Nanobody Substitutions at a Calpastatin Surface

Our target is calpastatin from Colwelliaceae, possibly a single domain of it: MPLLKFIRAQDKCWQRVCCELSAGKKQSHWIWYVFPQIAGLGHSINAEHYAIESAKQAEDYYKNPKLRLRLKAATEKVLNHQDKSLHDIMGHPDDLKFISSMTLFYLVSQEDIFKQALDTFNHGEYCHETERFLA

We start from this nanobody: DVQLVESGGGVVQPGGSLRLSCVASGYAVSYLNVGWYRQAPGKEREKVAHILYNGDTNYADSAKGRFTISRDESKNTVYLQMNSLRPEDTAAYYCRAESDSDSLDYWGQGTLVTVSS

Folding the sequences together gives this model.
Amino acid sequence: MPLLKFIRAQDKCWQRVCCELSAGKKQSHWIWYVFPQIAGLGHSINAEHYAIESAKQAEDYYKNPKLRLRLKAATEKVLNHQDKSLHDIMGHPDDLKFISSMTLFYLVSQEDIFKQALDTFNHGEYCHETERFLA
Amino acid sequence: DVQLVESGGGVVQPGGSLRLSCVASGYAVSYLNVGWYRQAPGKEREKVAHILYNGDTNYADSAKGRFTISRDESKNTVYLQMNSLRPEDTAAYYCRAESDSDSLDYWGQGTLVTVSS
């Protein structure tokens, strides 16, 4: 089941993810399965494994109550540090991956929280490549 | 540094089987994400299968149901069992590994698989 891989990966490290985001600094490696991105952007094995293949898969991800709750909670924690640059919170290239994920989930869900993240950290602009791959 | 050595390629009839091996050195395979990729002449390289350090696997559609990726930690080796081989499986097959957070990316030299009558 394609969604189970996200739940399992998150379950192993969810407290660490929350602690790092609450402190305003990502320290460990979880970006791919906490802030999923559209396929085609990354080419590492992790990026390929956790890639969202389509708008439909992003919708299915967001319809899952546990995954939706976690994505929103993680996004809220990042937004609590809007006094910092996204680079300072996430590091490179995870700052770009976060913007790609916010673009993806805003475009498929229309939930305000993802647009707030884009407004706060990316001047209201989408990840251009994410728009292109969704088309 | 991680080094990867592939073996097990060869010439086989359609419907036949081969097992490819990728022996890693310099790092324990249990901490690596490992993938098999292939490139036929005149084609772009494509992913065939991968296994993450945590044991999760993924297969390209062309490989599902016919190919199996597995890991033997005692031999520091990742295998690709290829069954029901077809002429379109003819390619050079490459082992790829990454360790820790996408920061390292290693490729083997490849092993040739030819499926022909």

Numbering runs sequentially along each chain, with no antibody scheme. The site on the target comprises Lys5, Arg8, Lys12, Trp32, Ile45, Asn46, Glu48, His49 and Tyr50 in helices, plus His29, His43 and Ser44 in loops. Initially, the binder's CDR1 meets Ile45 and Asn46, CDR2 reaches Arg8, Ile45, His49 and Tyr50, and CDR3 covers His29, Trp32 and His43 through Asn46.

All structures and binding outcomes here are computational predictions, not measurements, and only experiments could confirm them. Each candidate is compared with the parent sequence, the best design up to that point.

1. T57R+S101T scores about level with the parent sequence, which stays. The binder's residue 57 only grazes the target's His49, whether threonine or arginine. In CDR3, Thr101 rests against the target's His29 as Ser101 did, so the extra methyl group seems to add little.

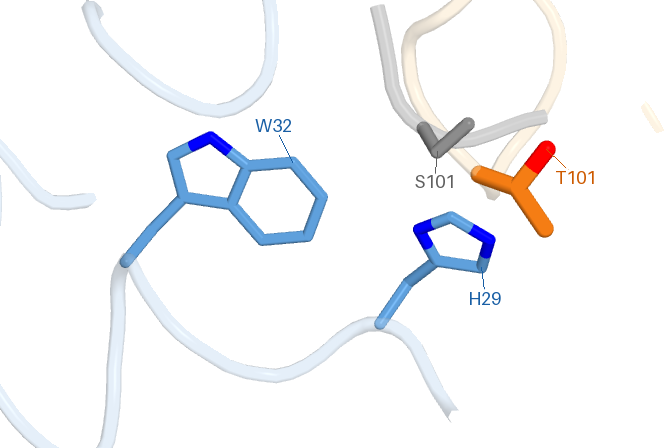
S101T beside the target's His29 and Trp32, with the old side chain in gray, the new one in orange and target residues in blue. These views use one predicted model apiece and draw its polar contacts as dashes; some don't hold up in repeat predictions, and the text doesn't count them.

2. L52N is predicted to destabilize the complex severely and is dropped. Leu52, in the binder's CDR2, lies against the target's His49 and Tyr50, whereas the asparagine version finds no reliable pose. The side chains are similar in size, which suggests that these rings need a nonpolar partner.

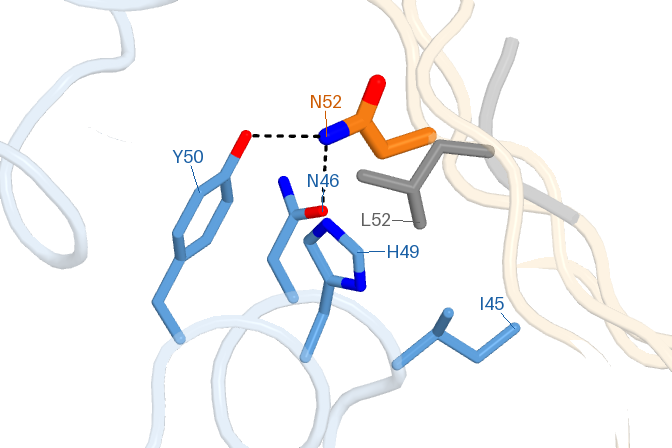
L52N with the target's Ile45, Asn46, His49 and Tyr50.

3. V34M+E98A+S99D is disfavored by the calculation, so we keep the parent sequence. The binder's Glu98 packs against the target's Ser44 and Ile45 and hydrogen-bonds to the backbone of Ile45 and Asn46; alanine merely brushes Ile45. Binder residue 34 remains marginal and 99 makes no lasting contact. The binder's His50 also releases the target's His49, though Arg96 gains contact with Ser44. Shortening residue 98 is a plausible cause, but three substitutions arrive together.

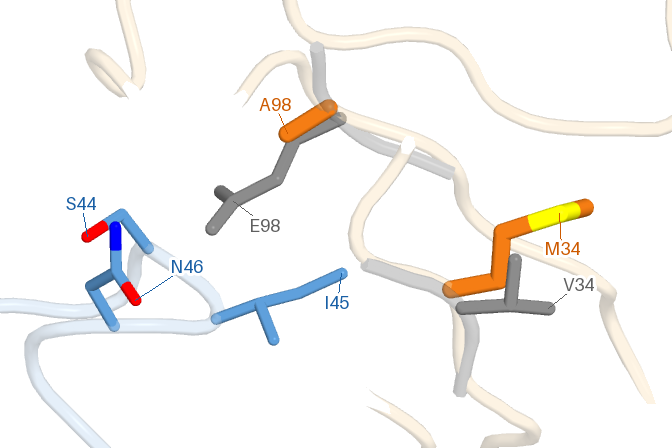
E98A and V34M near the target's Ser44, Ile45 and Asn46.

4. E98I+S101G scores far below the parent sequence and is set aside. Ile98 still covers the target's Ser44 and Ile45, but a hydrocarbon side chain cannot hydrogen-bond, and the bonds to the target's backbone disappear. Gly101 only skims the target's His29 and Trp32. The binder's Asp100 picks up His29, while its Arg96 stops packing against Ile45. The missing hydrogen bonds may explain the drop, although neither substitution is isolated.

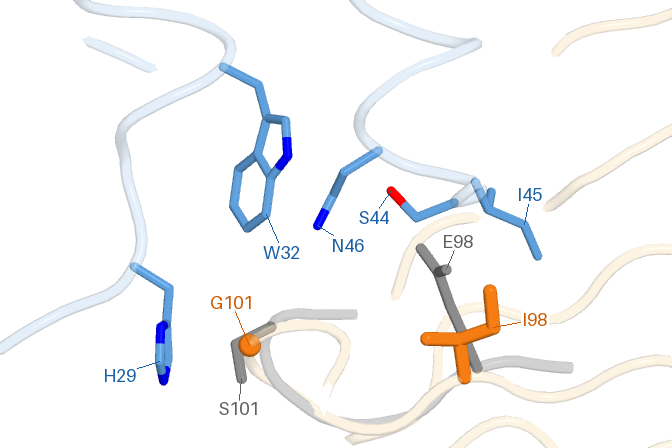
E98I and S101G with the target's His29, Trp32, Ser44, Ile45 and Asn46.

5. With E98Q, the binder is predicted to bind more tightly, and this becomes the parent sequence. Glutamine keeps the packing against the target's Ser44 and Ile45 and the hydrogen bond to the Ile45 backbone, while giving up the one to Asn46. The contacts alone do not explain the gain. Perhaps a neutral amide is cheaper to bury than a carboxylate, while still bonding as alanine and isoleucine cannot.

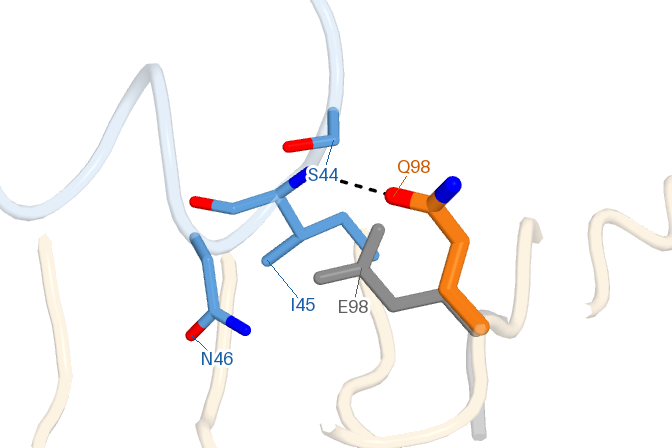
E98Q against the target's Ser44, Ile45 and Asn46.

6. For H50K+D102E the predicted effect is strongly negative, and we discard the pair. The binder's His50 touches the target's Ile45, Glu48 and His49 and hydrogen-bonds to His49; lysine retains only the His49 packing. The binder's Tyr37 also loses its bond to Glu48, though Asp56 gains one to His49. Glu102 preserves aspartate's packing and bonding with the target's Trp32 and Ser44. Suspicion therefore falls on position 50, where a flexible chain may fit less well than a ring.

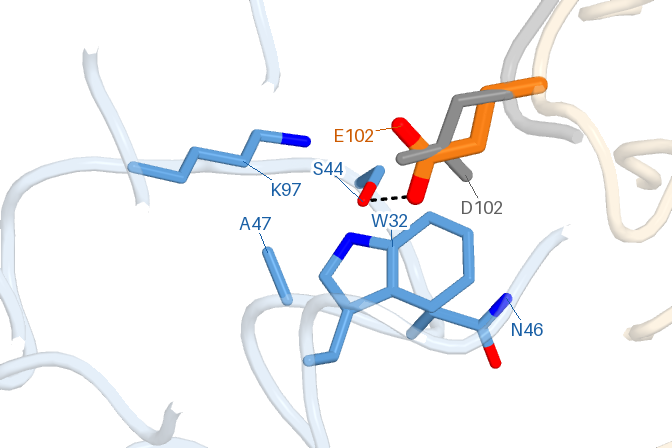
D102E among the target's Trp32, Ser44, Asn46, Ala47 and Lys97.

7. V34M alone leaves predicted binding essentially unchanged and is not retained. Valine and methionine at this CDR1 position both make only glancing contact with the target's Ile45. This suggests that the loss in candidate 3 came from its other substitutions.

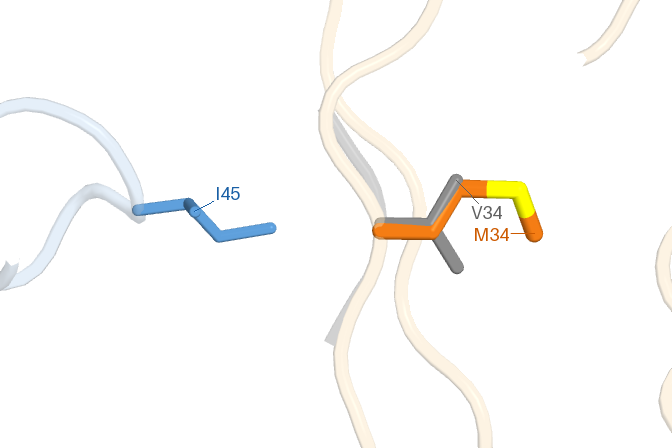
V34M near the target's Ile45.

8. N33K+L52T is heavily disfavored by the calculation, and the parent sequence stands. The binder's Asn33 sits against the target's Ile45 and hydrogen-bonds to Asn46, while Leu52 covers His49 and Tyr50. With both replaced, no dependable pose emerges. Lysine may be too long, or threonine too small and polar; we cannot separate the two.

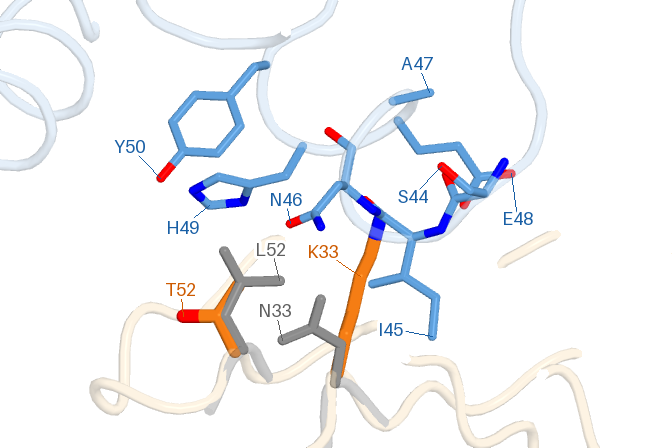
L52T and N33K, laid onto the earlier design's pose, with the target's Ser44 through Tyr50.

9. L52I scores roughly even with the parent sequence, so leucine stays. Isoleucine meets the same target rings, His49 and Tyr50. Set beside the asparagine result, this suggests that nonpolar bulk matters more here than where the side chain branches.

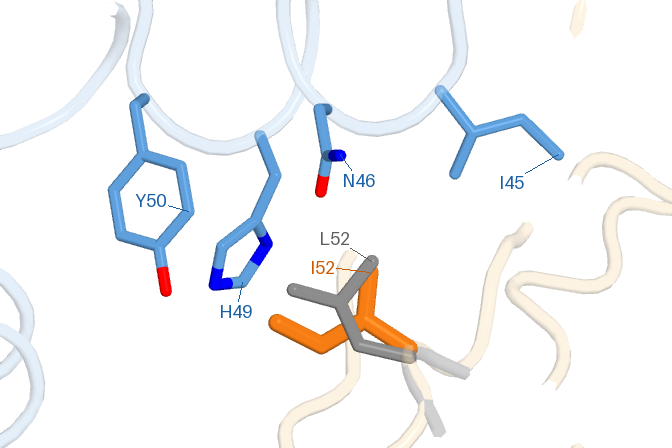
L52I with the target's Ile45, Asn46, His49 and Tyr50.

10. Y31K+D100E is predicted to stabilize the complex, and we carry both forward. The binder's residue 31 has no persistent target contact before or after. Glu100 keeps a backbone hydrogen bond with the target's Asn46 but loses the additional bond Asp100 made there, while the binder's Asp102 gains packing against Asn46. CDR3 may settle differently, but the contacts give no clear explanation or way to assign credit.

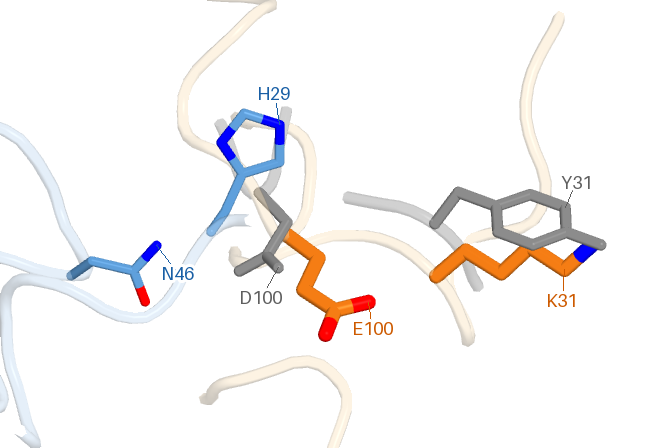
D100E and Y31K with the target's His29 and Asn46.

11. With G35L+L52G, the binder is predicted to bind much more weakly and is not kept. No trustworthy pose remains. Glycine at 52 removes the side chain that covered the target's His49 and Tyr50, while leucine at 35 adds bulk where glycine just brushed Ile45. Lost packing, crowding or both could be responsible.

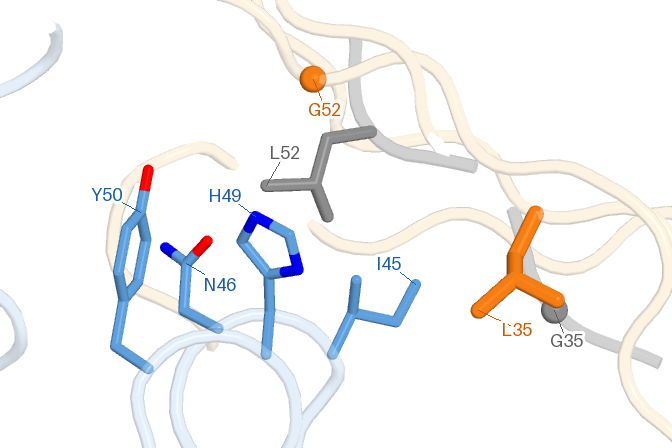
L52G and G35L with the target's Ile45, Asn46, His49 and Tyr50.

12. L52I+T57D+S99D has a roughly neutral predicted effect, leaving the parent sequence in place. Ile52 again covers the target's His49 and Tyr50, Asp57 grazes His49 as threonine did, and Asp99 loses serine's faint contact with Asn46. The binder's Asp102 trades its hydrogen bond to Trp32 for one to the Asn46 backbone. Positions 57 and 99 appear tolerant, which points further toward E98A in candidate 3.

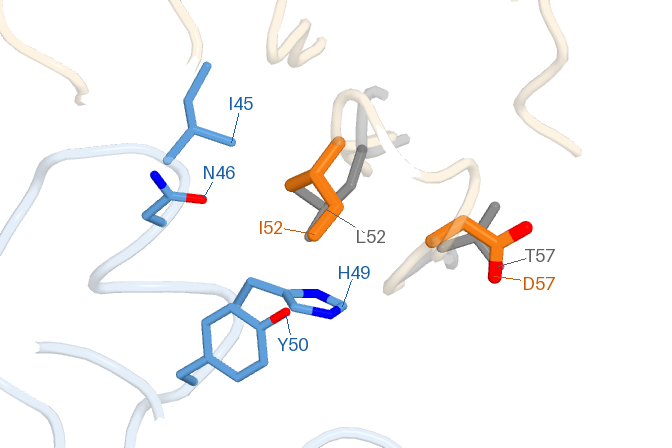
L52I and T57D with the target's Ile45, Asn46, His49 and Tyr50.

13. Y53I+N58G+S101G is favored by the calculation and becomes the parent sequence. The binder's residue 53 makes no sustained contact either way, and Gly58 loses asparagine's light touch on the target's His49. Gly101 only skims His29 and Trp32, but the binder's Glu100 now packs against His29, while Asp102 stops packing against Asn46. Glycine may let the loops adjust, though no single substitution can claim the gain. S101G also appeared in candidate 4, making E98I the likelier problem there.

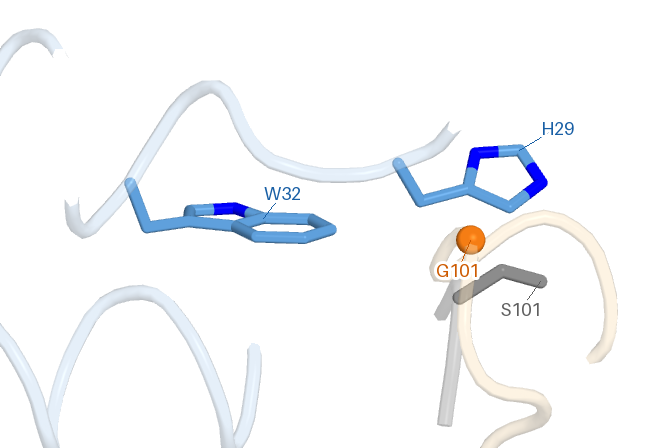
S101G beside the target's His29 and Trp32.

14. R96K+G101S scores below the parent sequence and is dropped. The binder's Arg96 hydrogen-bonds to the backbone of the target's His43 and lies against Ile45; lysine scarcely reaches either. Ser101 regains its His29 packing. Arginine's longer reach and flat guanidinium group probably matter beyond its charge, although restoring serine may also contribute.

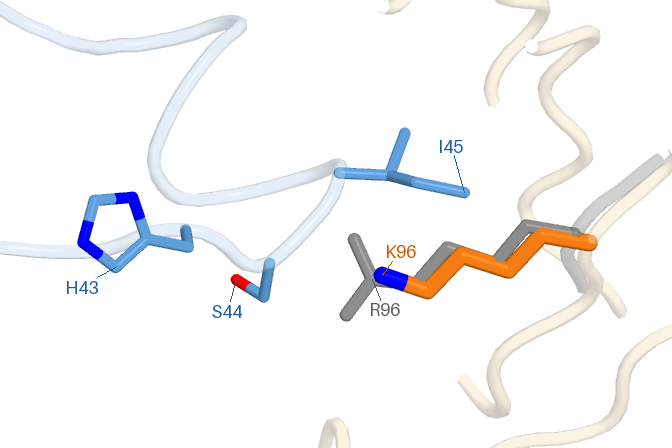
R96K with the target's His43, Ser44 and Ile45.

15. D102P is predicted to destabilize the complex, so aspartate stays. The binder's Asp102 hydrogen-bonds to the target's Trp32, Ser44 and Asn46 and packs against Trp32 and Ser44. Proline replaces all this with a faint touch on His29. It has no polar side-chain group and restricts the backbone, and both probably count against it.

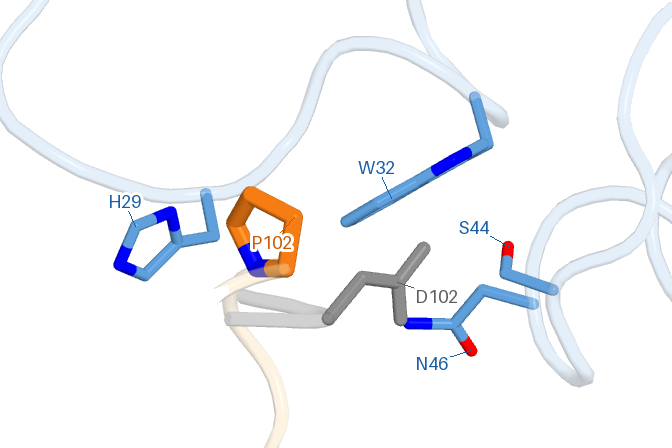
D102P with the target's His29, Trp32, Ser44 and Asn46.

The best design overall is candidate 13, carrying Y31K+Y53I+N58G+E98Q+D100E+S101G. It scores far above the start, with a confidently modelled interface.

Its sequence is: DVQLVESGGGVVQPGGSLRLSCVASGYAVSKLNVGWYRQAPGKEREKVAHILINGDTGYADSAKGRFTISRDESKNTVYLQMNSLRPEDTAAYYCRAQSEGDSLDYWGQGTLVTVSS

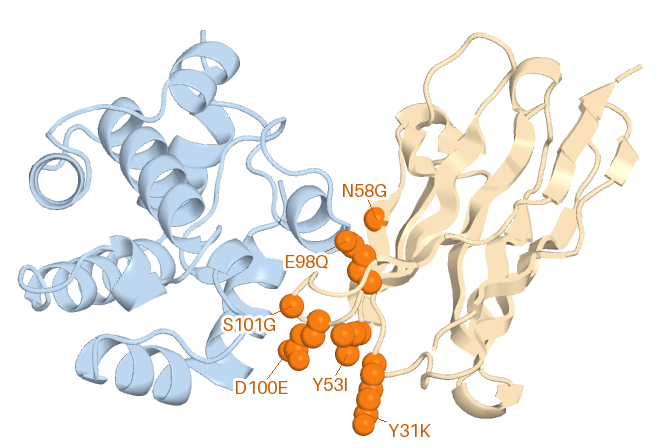
The final complex, with the target in pale blue, the binder in pale orange and side chains that differ from the start as orange spheres.

So what does this target want? The predictions favor a bulky aliphatic side chain, leucine or isoleucine, at binder position 52 over the target's His49 and Tyr50. Along the target's His43 to Asn46 stretch, they favor polar partners: neutral glutamine at 98, probably arginine at 96, and a carboxylate at 102 that also reaches Trp32. The favored design keeps Asn33 and His50 against the target's Ile45, bonding to Asn46 and His49 respectively, and places Glu100 against His29. Its Asp56 and framework Lys47 form salt bridges with the target's Arg8 and Glu48.

The calculations argue against asparagine at 52 and proline at 102. Less directly, because these came with other substitutions, they disfavor threonine or glycine at 52, alanine or isoleucine at 98, leucine at 35, and lysine at 33, 50 or 96. Binder positions 34, 57 and 99 appear to leave room for variation.